Substitutions at the interface of a minibinder with creatininase

The starting design was a helical minibinder of 81 residues, modelled with its third and fourth helices against creatininase from Clostridia and its C-terminal tail tucked into a pocket. All structures and changes in binding described here were predicted, not measured.

Target sequence: MKNPMRWDNLTSPEIGALAKQGAIVLLPVGSTEQHGPHLPVGCDILLAAAMCERIAAELCSRGKPCVVAPSMPVCNSRHHMNFAGSMTLRPQVYMDVLLDYCTSIAKHGFRKIVIVNGHGGNNAPTNAALVNINEALGFPVYFTGYWKGDKHAQPEILETQRGMIHACEGETSIFMALMGEDMVDPIYKETAGAPGYPLEVEDNGIVETFHRMEMHTPNGVMGNAYAATREKGEKIVARFVKGMADALCEDRLWEQRV

Starting design: GLKIKKEDYNKLSEIFLKEFEDEDFNEKKIKKIVKKFVKKLAKEYGYTEKEKELAIESMMAYLVNLYLEEKHPSIYEQYII

Predicted starting complex, target first:
């Protein structure tokens, strides 16, 4: 059965009707990049899209029409390119593609657009792109991460971390909950990644430069995948969905001007 | 599976913060703290050598990410997810 929350499952007249209803559009942006030996390279976009679908269903149940736009599965993952399976856009190309997606959405009359991130490497170029997007569209487009709906969820539920890191207890748990435990390679039970860090060269953070992921972690993991459980993931997902829906239900959010 | 409790991570973070309150990052010193702490856990929980290696990796991951999040948030943000 097709998911009616997904833009790409709807007919043209159905999209038009949602625009007239003033629907919220969630635009998932993610990554195709290594996530250790245990998670597929599509992890970021799979999680961002699945979280958007849960958030959209919750908003609809509260009487707020919502649809999930076609996702962007390849974004800014330059730091992962020495690991097999990673794919990237140049930051400038990513920003231009994002502008075109938002412009296409706005063309049909949608005015409530939220870019929903699944990958930390997208934070900087998305924040830069919002200047151009808001100027081009004449109204604010919002940006968030799928994990931002409840800042207390991860510290309260996770055992080995406070916030999201990479291919970690939290991300693996969320993946199990959204995509299924059988989609995770059993090697996760023996998997952890301790980052090394060349801070001495950069005068301990006074100056910064771009670093490749393998300089920090040879196996690509930053955190403790072995501690992941589906149950932790389910609890965290529920908290994230509720908090994001609470935030997006605020009518004053959509009354702001550029 | 590897036995480490949330309380063990909390105790390690307290030791780390006391010793690194105003110090710059030093991977070798952090690893010495972790190895000493894991030696205690190995005795307490009966770790195999493979479990001991995973515990060292795990606690290094915990401490270095805690340091980065606290002291270098722009670098930390680059690597999440």
């Amino acid at each position: 059965m097709k998911n009616p929350m997904r833009w790409d499952n709807l007919t043209s007249p159905e999209i038009g009707a949602l625009a007239k209803q003033g629907a919220i559009v969630l635009l998932p942006v993610g990554s195709t990049e290594q996530h250790g030996p245990h998670l597929p390279v599509g992890c970021d976009i799979l999680l961002a899209a699945a979280m958007c679908e849960r958030i959209a269903a919750e908003l609809c149940s509260r009487g707020k029409p919502c649809v999930v736009a076609p996702s962007m599965p390849v974004c800014n993952s330059r730091h992962h390119m020495n690991f097999a399976g990673s794919m990237t856009l140049r930051p400038q190309v990513y920003m231009d593609v994002l502008l075109d997606y938002c412009t296409s959405i706005a063309k049909h009359g949608f005015r409530k657009i939220v870019i929903v991130n699944g990958h930390g490497g997208n934070n900087a170029p998305t924040n830069a792109a919002l200047v151009n997007i808001n100027e081009a569209l004449g109204f604010p487009v919002y940006f968030t991460g799928y994990w931002k709906g409840d800042k207390h969820a991860q510290p309260e539920i996770l055992e080995t971390q406070r916030g999201m890191i990479h291919a970690c207890e939290g991300e693996t748990s969320i993946f199990m909950a959204l995509m299924g435990e059988d989609m995770v390679d059993p090697i996760y039970k023996e998997t952890a990644g301790a980052p090394g860090y060349p801070l001495e060269v950069e005068d301990n953070g006074i100056v910064e430069t771009f670093h490749r992921m393998e300089m920090h972690t040879p196996n690509g993991v930053m955190g403790n995948a072995y501690a992941a459980t589906r149950e932790k993931g389910e609890k965290i997902v529920a908290r994230f969905v509720k908090g994001m829906a609470d935030a997006l239900c605020e009518d004053r959010l959509w009354e702001q001007r550029v | 599976g590897l036995k480490i409790k949330k309380e063990d991570y909390n105790k390690l973070s307290e030791i780390f913060l006391k010793e690194f309150e105003d110090e710059d990052f030093n991977e070798k010193k952090i690893k010495k703290i972790v190895k000493k702490f894991v030696k205690k856990l190995a005795k307490e929980y009966g770790y195999t050598e493979k479990e001991k290696e995973l515990a060292i990796e795990s606690m290094m991951a915990y401490l270095v990410n805690l340091y980065l999040e606290e002291k270098h948030p722009s670098i930390y943000e680059q690597y999440i997810i």

The binder's third helix ran along the target loops bearing Glu190 to Pro195 and Gly223 to Tyr226. In the fourth, binder Tyr79 lay against target His79, Met213, His216 and Met222, while the terminal Ile81 reached in toward target Asp44, His119 and Glu171. Each trial was built on and compared with the reference, the best design up to that point.

In trial 1, the variant Asn26→Ser + Tyr62→Gln was at parity with the starting design in predicted affinity. The loop residue Ser26 met target Glu200, while Gln62, in the third helix, only grazed target Thr160, against which the tyrosine had rested. Neither substitution was kept.

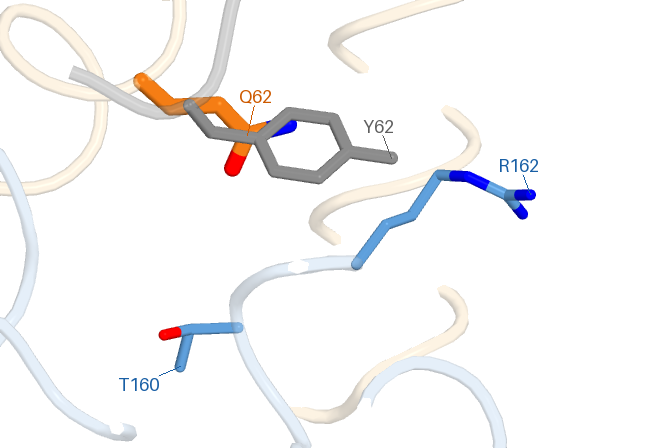
Tyr62→Gln beside target Thr160 and Arg162, with the old side chain gray, the new one orange and target residues blue. Each close-up shows one of several predicted models, with close polar atoms joined by dashes; the text follows the consensus of the predictions, so the two can differ.

In trial 2, Ile4→Leu + Glu57→Lys + Ala61→Asn had no appreciable effect on predicted binding and was set aside. In the third helix, Asn61 gained a hydrogen bond to the backbone of target Gly223, but Lys57 lacked the glutamate's bond to target Ala194, so the changes may have offset each other. Residue 4 only brushed target Tyr226 in either form.

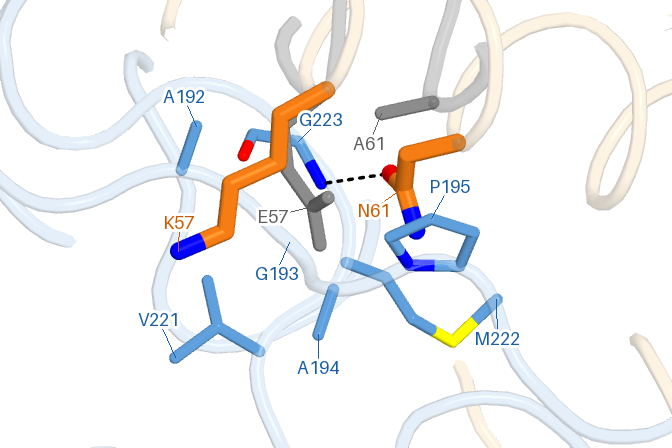
Ala61→Asn and Glu57→Lys near target Ala192, Gly193, Ala194 and Gly223.

Introducing Lys6→Arg + Tyr9→Asn into the first helix in trial 3 left predicted affinity essentially unchanged, and the reference stood. Arginine, also a hydrogen-bond donor, preserved the lysine's bonds to the backbone of target Pro155 and Leu158. Asn9 exchanged the tyrosine's contacts with target Thr160 and Tyr226 for a bond to the backbone of target Glu159.

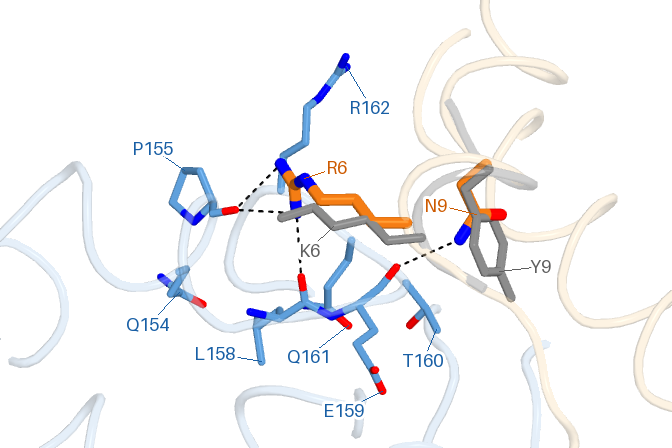
Lys6→Arg and Tyr9→Asn near target Pro155, Leu158, Glu159 and Thr160.

When Asp24→Tyr + His72→Leu + Ile81→His was put into the binder in trial 4, predicted affinity held. His81 stayed in the pocket, hydrogen bonding to target Tyr146 and, through its backbone, to target His35 and His166. In the binder's loops, Tyr24 lost the aspartate's bond to target Asn204, and Leu72 no longer met target Leu199. The set was not retained.

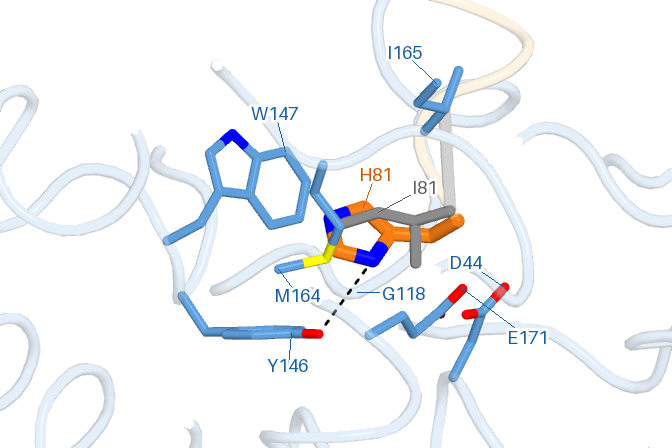
Ile81→His among target Asp44, Tyr146, Trp147 and Met164.

Carrying Ser58→Asn + Ile75→Leu, the binder of trial 5 was predicted to bind worse than the reference and was discarded. Ser58, in the third helix, had hydrogen bonded to target Asn224 and Tyr226, and Ile75 had leaned on target Tyr197. The variant could not be placed reliably on the target, so crowding by the larger asparagine remained a conjecture.

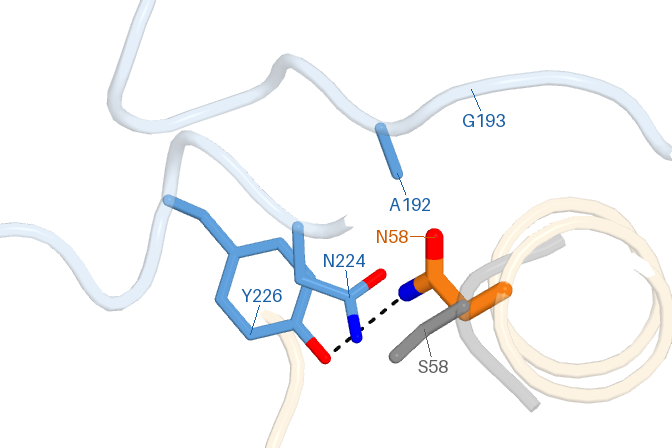
Ser58→Asn near target Ala192, Gly193, Asn224 and Tyr226.

In trial 6, the variant Asn65→Trp + Ile81→Val roughly matched the reference in predicted affinity and was not adopted. Trp65, in the third helix, added target Met222 to the existing contact with target Ile165. The shorter Val81 no longer reached target Asp44 or Tyr146 but kept its backbone hydrogen bonds.

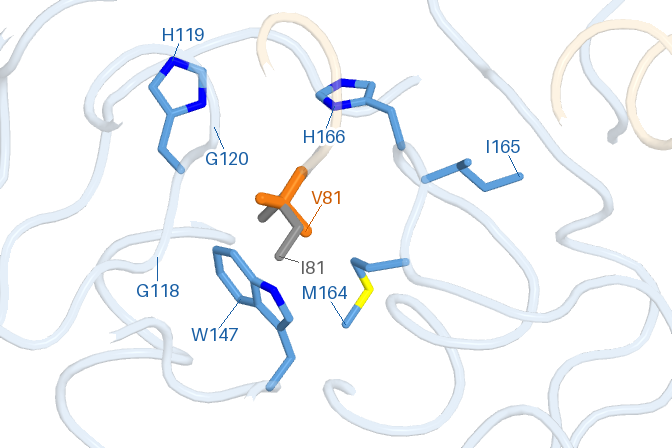
Ile81→Val among target His119, Trp147, Met164 and Ile165.

In trial 7, Ser58→Ala + Tyr79→Phe was favorable for predicted binding and gave a new reference. Each substitution removed a hydroxyl and its hydrogen bonds, yet Ala58 still lay against target Tyr226. Phe79 remained among target His79, Met213, His216 and Met222, and its backbone now bonded to target His166. A nonpolar ring plausibly suited this methionine-lined site by avoiding the cost of stripping water from a hydroxyl, although the substitutions were not tested separately.

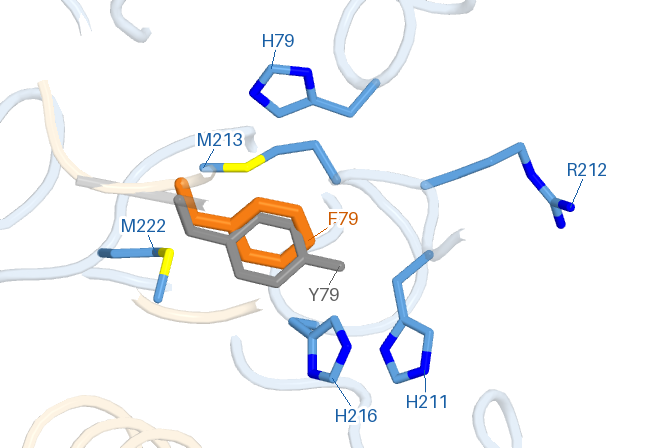
Tyr79→Phe among target His79, Met213, His216 and Met222.

Introducing Leu2→Ile + Asn26→Tyr + Phe79→Leu in trial 8 decreased predicted affinity, and the set was dropped. Leu79 still reached the methionines but lost target His79 and His211, along with the backbone bond to target His166. Since Ile2 stayed on target Tyr226 and residue 26 had no lasting contact in either form, the missing aromatic ring was the likeliest cause.

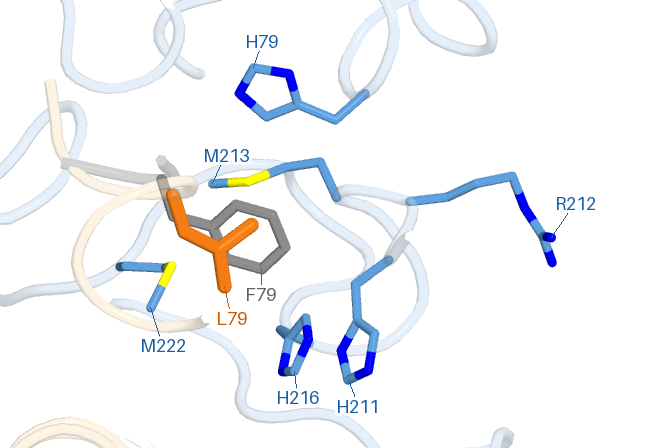
Phe79→Leu among target His79, His211, Met213 and Met222.

When Glu57→Lys + Ile81→Gly was put into the binder in trial 9, predicted affinity rose, and both were carried forward. Residue 57 only skimmed target Ala192 and Gly193 before and after. Gly81 gave up the isoleucine's packing, but its backbone kept the bonds to target Ile165 and His166 and added one to target His35. This partly polar pocket may have accommodated the chain end better without a bulky side chain, though lysine could also have helped against an acidic target.

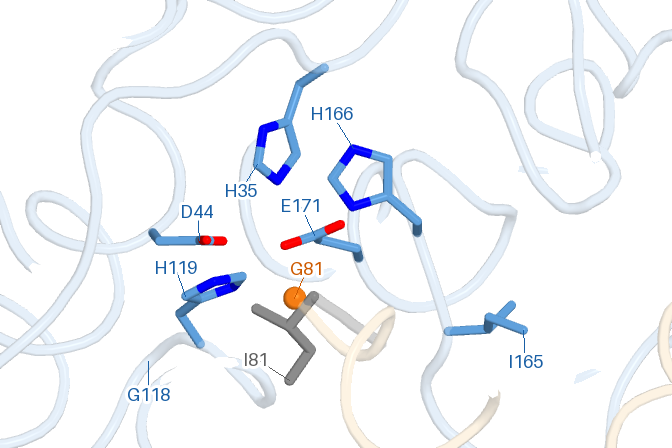
Ile81→Gly among target His35, Asp44, Ile165, His166 and Glu171.

Carrying Phe25→Ile + Ala58→Ile, the binder of trial 10 was predicted to bind far worse than the reference, which stood. Loop residue 25 had no stable contact either way. Ile58 pressed against target Asn224 and Tyr226, while binder Leu2 lost target Tyr226 and binder Lys6 lost its bond to target Leu158. The branched side chain probably wedged apart closely fitting surfaces.

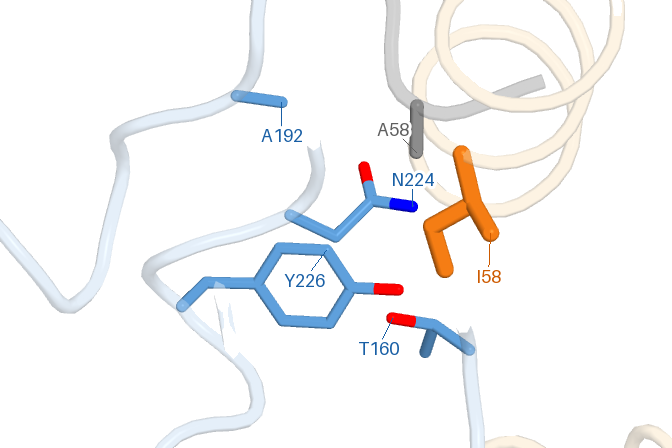
Ala58→Ile near target Thr160, Ala192, Asn224 and Tyr226.

In trial 11, the variant Leu54→Ile + Gln78→Ser showed a loss of predicted affinity and was rejected. Ser78 preserved the glutamine's backbone bonds to target His79 and Gly121. In the third helix, however, Ile54 lost the leucine's contacts with target Glu190 and Tyr226, suggesting that a side chain branched nearer the backbone could not reach them.

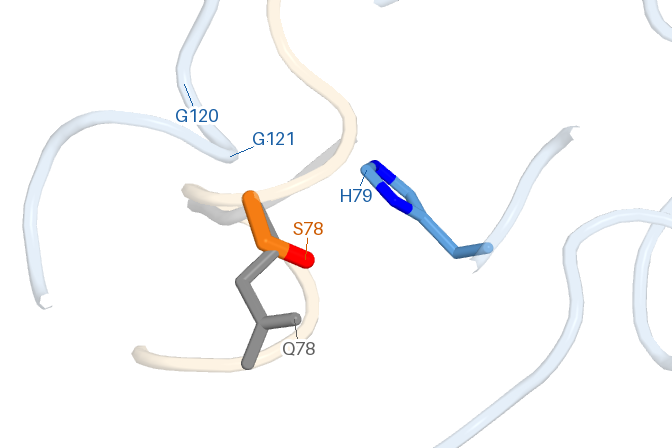
Gln78→Ser beside target His79, Gly120 and Gly121.

In trial 12, Asp24→Lys + Gly81→Ser was neutral for predicted binding and was not kept. Residue 24 remained at the fringe of the interface. Ser81 retained the glycine's backbone bonds and added hydrogen bonds to target Asp44, Gly118 and Glu171, which perhaps only repaid the cost of burying its hydroxyl.

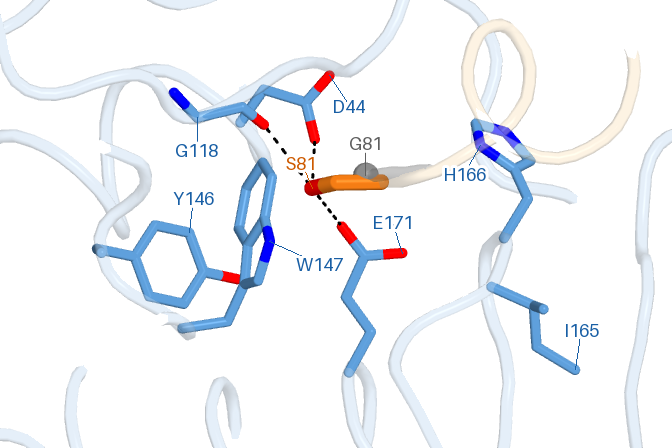
Gly81→Ser among target Asp44, Gly118, His166 and Glu171.

Introducing Leu54→Asn + Ser74→His in trial 13 lowered predicted affinity, leaving the reference in place. The polar Asn54 lost hold of target Glu190 and Tyr226, as isoleucine had. In the fourth helix, His74 touched target Glu208 without the serine's hydrogen bond. Either loss could have contributed.

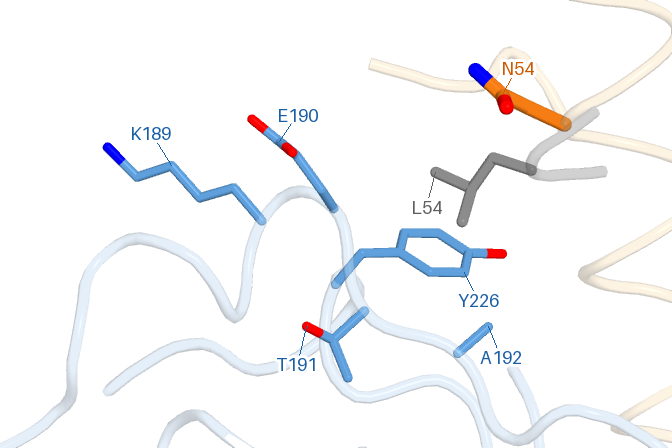
Leu54→Asn near target Glu190, Thr191, Ala192 and Tyr226.

When Leu2→Arg + Lys50→Gln was put into the binder in trial 14, predicted affinity fell sharply, and the pair was discarded. Arg2 gave up the leucine's nonpolar contact with target Tyr226. The uncharged Gln50, in the third helix, could not form the lysine's salt bridge to target Glu190, from which binder Leu54 also withdrew. This whole edge of the interface appeared to loosen, with neither substitution isolated as the cause.

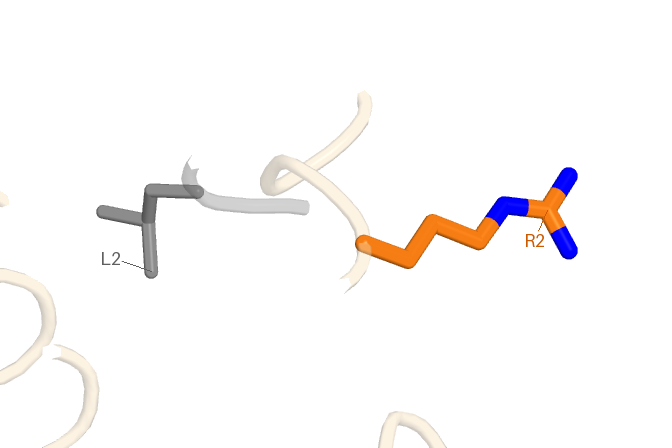
Leu2→Arg, with the old binder laid onto the new pose and no target residue near enough to be drawn.

Carrying Lys31→Leu + Ala61→Thr, the binder of trial 15 was predicted to bind better than the reference and replaced it. Thr61 kept the alanine's contact with target Gly193 and also met target Gly223, hydrogen bonding to its backbone. Glycines leave the backbone accessible, which may have suited a short side chain bearing both methyl and hydroxyl groups. Residue 31, in the second helix, stayed off the target, but an indirect contribution could not be excluded.

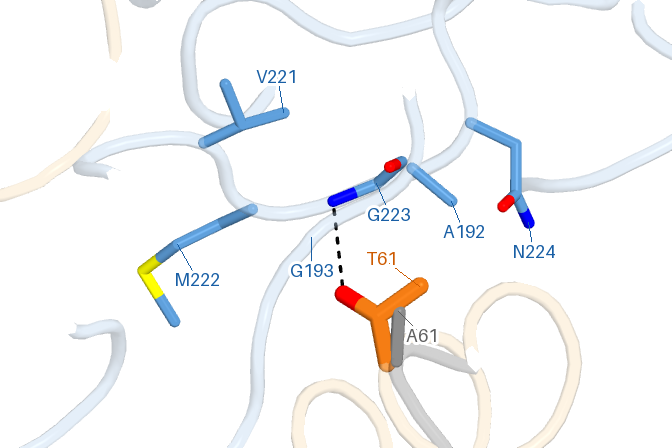
Ala61→Thr near target Gly193, Met222 and Gly223.

In trial 16, the variant Thr61→Asn + Phe79→Tyr suffered a large loss of predicted affinity and was rejected. Asn61 still bonded to target Gly223 but no longer packed against it, and the backbone of binder Ala58 lost its bond to target Asn224. Tyr79 regained its hydrogen bond to target His216. As in trial 7, the version with phenylalanine fared better, though these modest changes in contact did not fully explain the size of the loss.

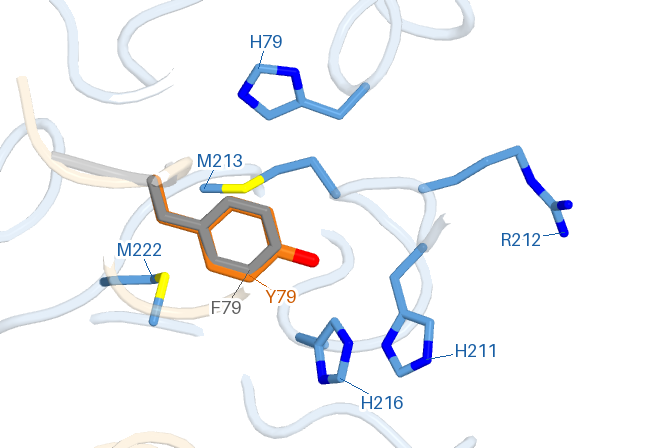
Phe79→Tyr among target His79, Met213, His216 and Met222.

In trial 17, Glu27→Lys + Val64→Ser + His72→Tyr had no net effect on predicted binding and was set aside. Lys27 bonded to the backbone of target Pro195, which Ser64 touched as valine had. Where the histidine had made only glancing contact, Tyr72 spread over target Tyr197, Asp203, Gly205 and His211. Any benefit may have been cancelled by the accompanying substitutions.

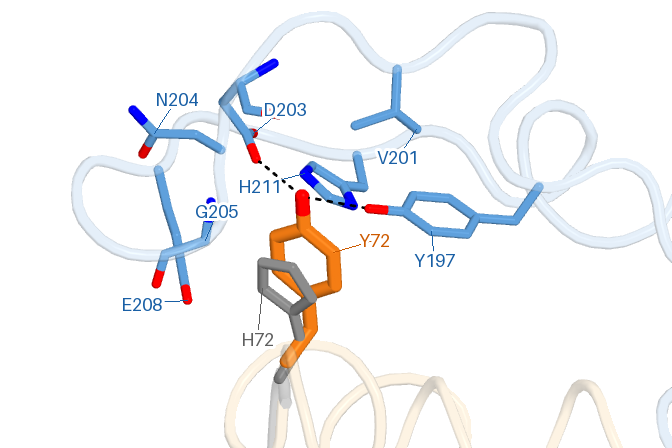
His72→Tyr near target Tyr197, Asp203, Gly205 and His211.

Introducing Leu54→Phe + Tyr62→Met + His72→Tyr in trial 18 increased predicted affinity, and all three were kept. Phe54 retained target Glu190 and Tyr226 and extended to target Thr191 and Ala192. Tyr72 lay against target Glu208 and His211 and hydrogen bonded to target Asp203 and the backbone of Gly205, while Met62 largely released target Thr160. The broader aromatic surfaces at 54 and 72 were the probable source of the gain, though their shares could not be separated.

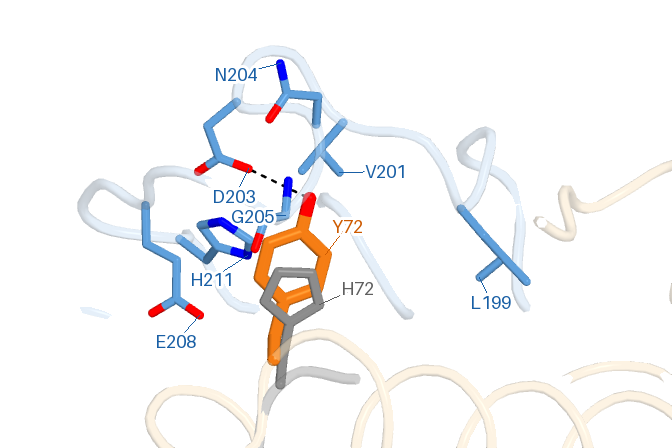
His72→Tyr near target Asp203, Gly205, Glu208 and His211.

The design from trial 18 was the best overall and was predicted to bind far better than the starting design, with a confidently modelled interface. It carried Lys31→Leu + Leu54→Phe + Glu57→Lys + Ser58→Ala + Ala61→Thr + Tyr62→Met + His72→Tyr + Tyr79→Phe + Ile81→Gly.

Final design: GLKIKKEDYNKLSEIFLKEFEDEDFNEKKILKIVKKFVKKLAKEYGYTEKEKEFAIKAMMTMLVNLYLEEKYPSIYEQFIG

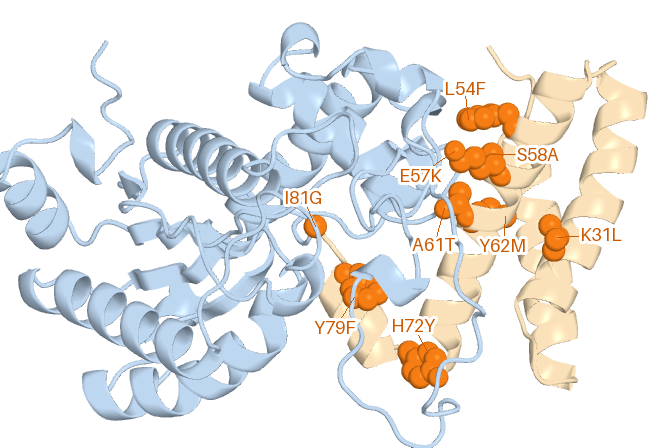
The final complex, with the target pale blue, the binder pale orange and side chains that differ from the start as orange spheres.

Because substitutions always came in groups, the preferences at single positions remained inferences. Along the binder's third helix, the predictions favored a large nonpolar side chain at 54, such as phenylalanine, against target Glu190 and Tyr226, a small alanine at 58, and threonine at 61 against target Gly193 and Gly223. Further on, they favored phenylalanine at 79 among the target's methionines and histidines, glycine or serine at 81 with its backbone bonded in the pocket, and, less certainly, tyrosine at 72. They also supported keeping binder Leu2, Lys50 and Ser74. They disfavored isoleucine or asparagine at either 54 or 58, and leucine or tyrosine at 79. Added hydrogen bonds often brought no predicted gain, and matching each side chain's size and shape to its site appeared to matter more.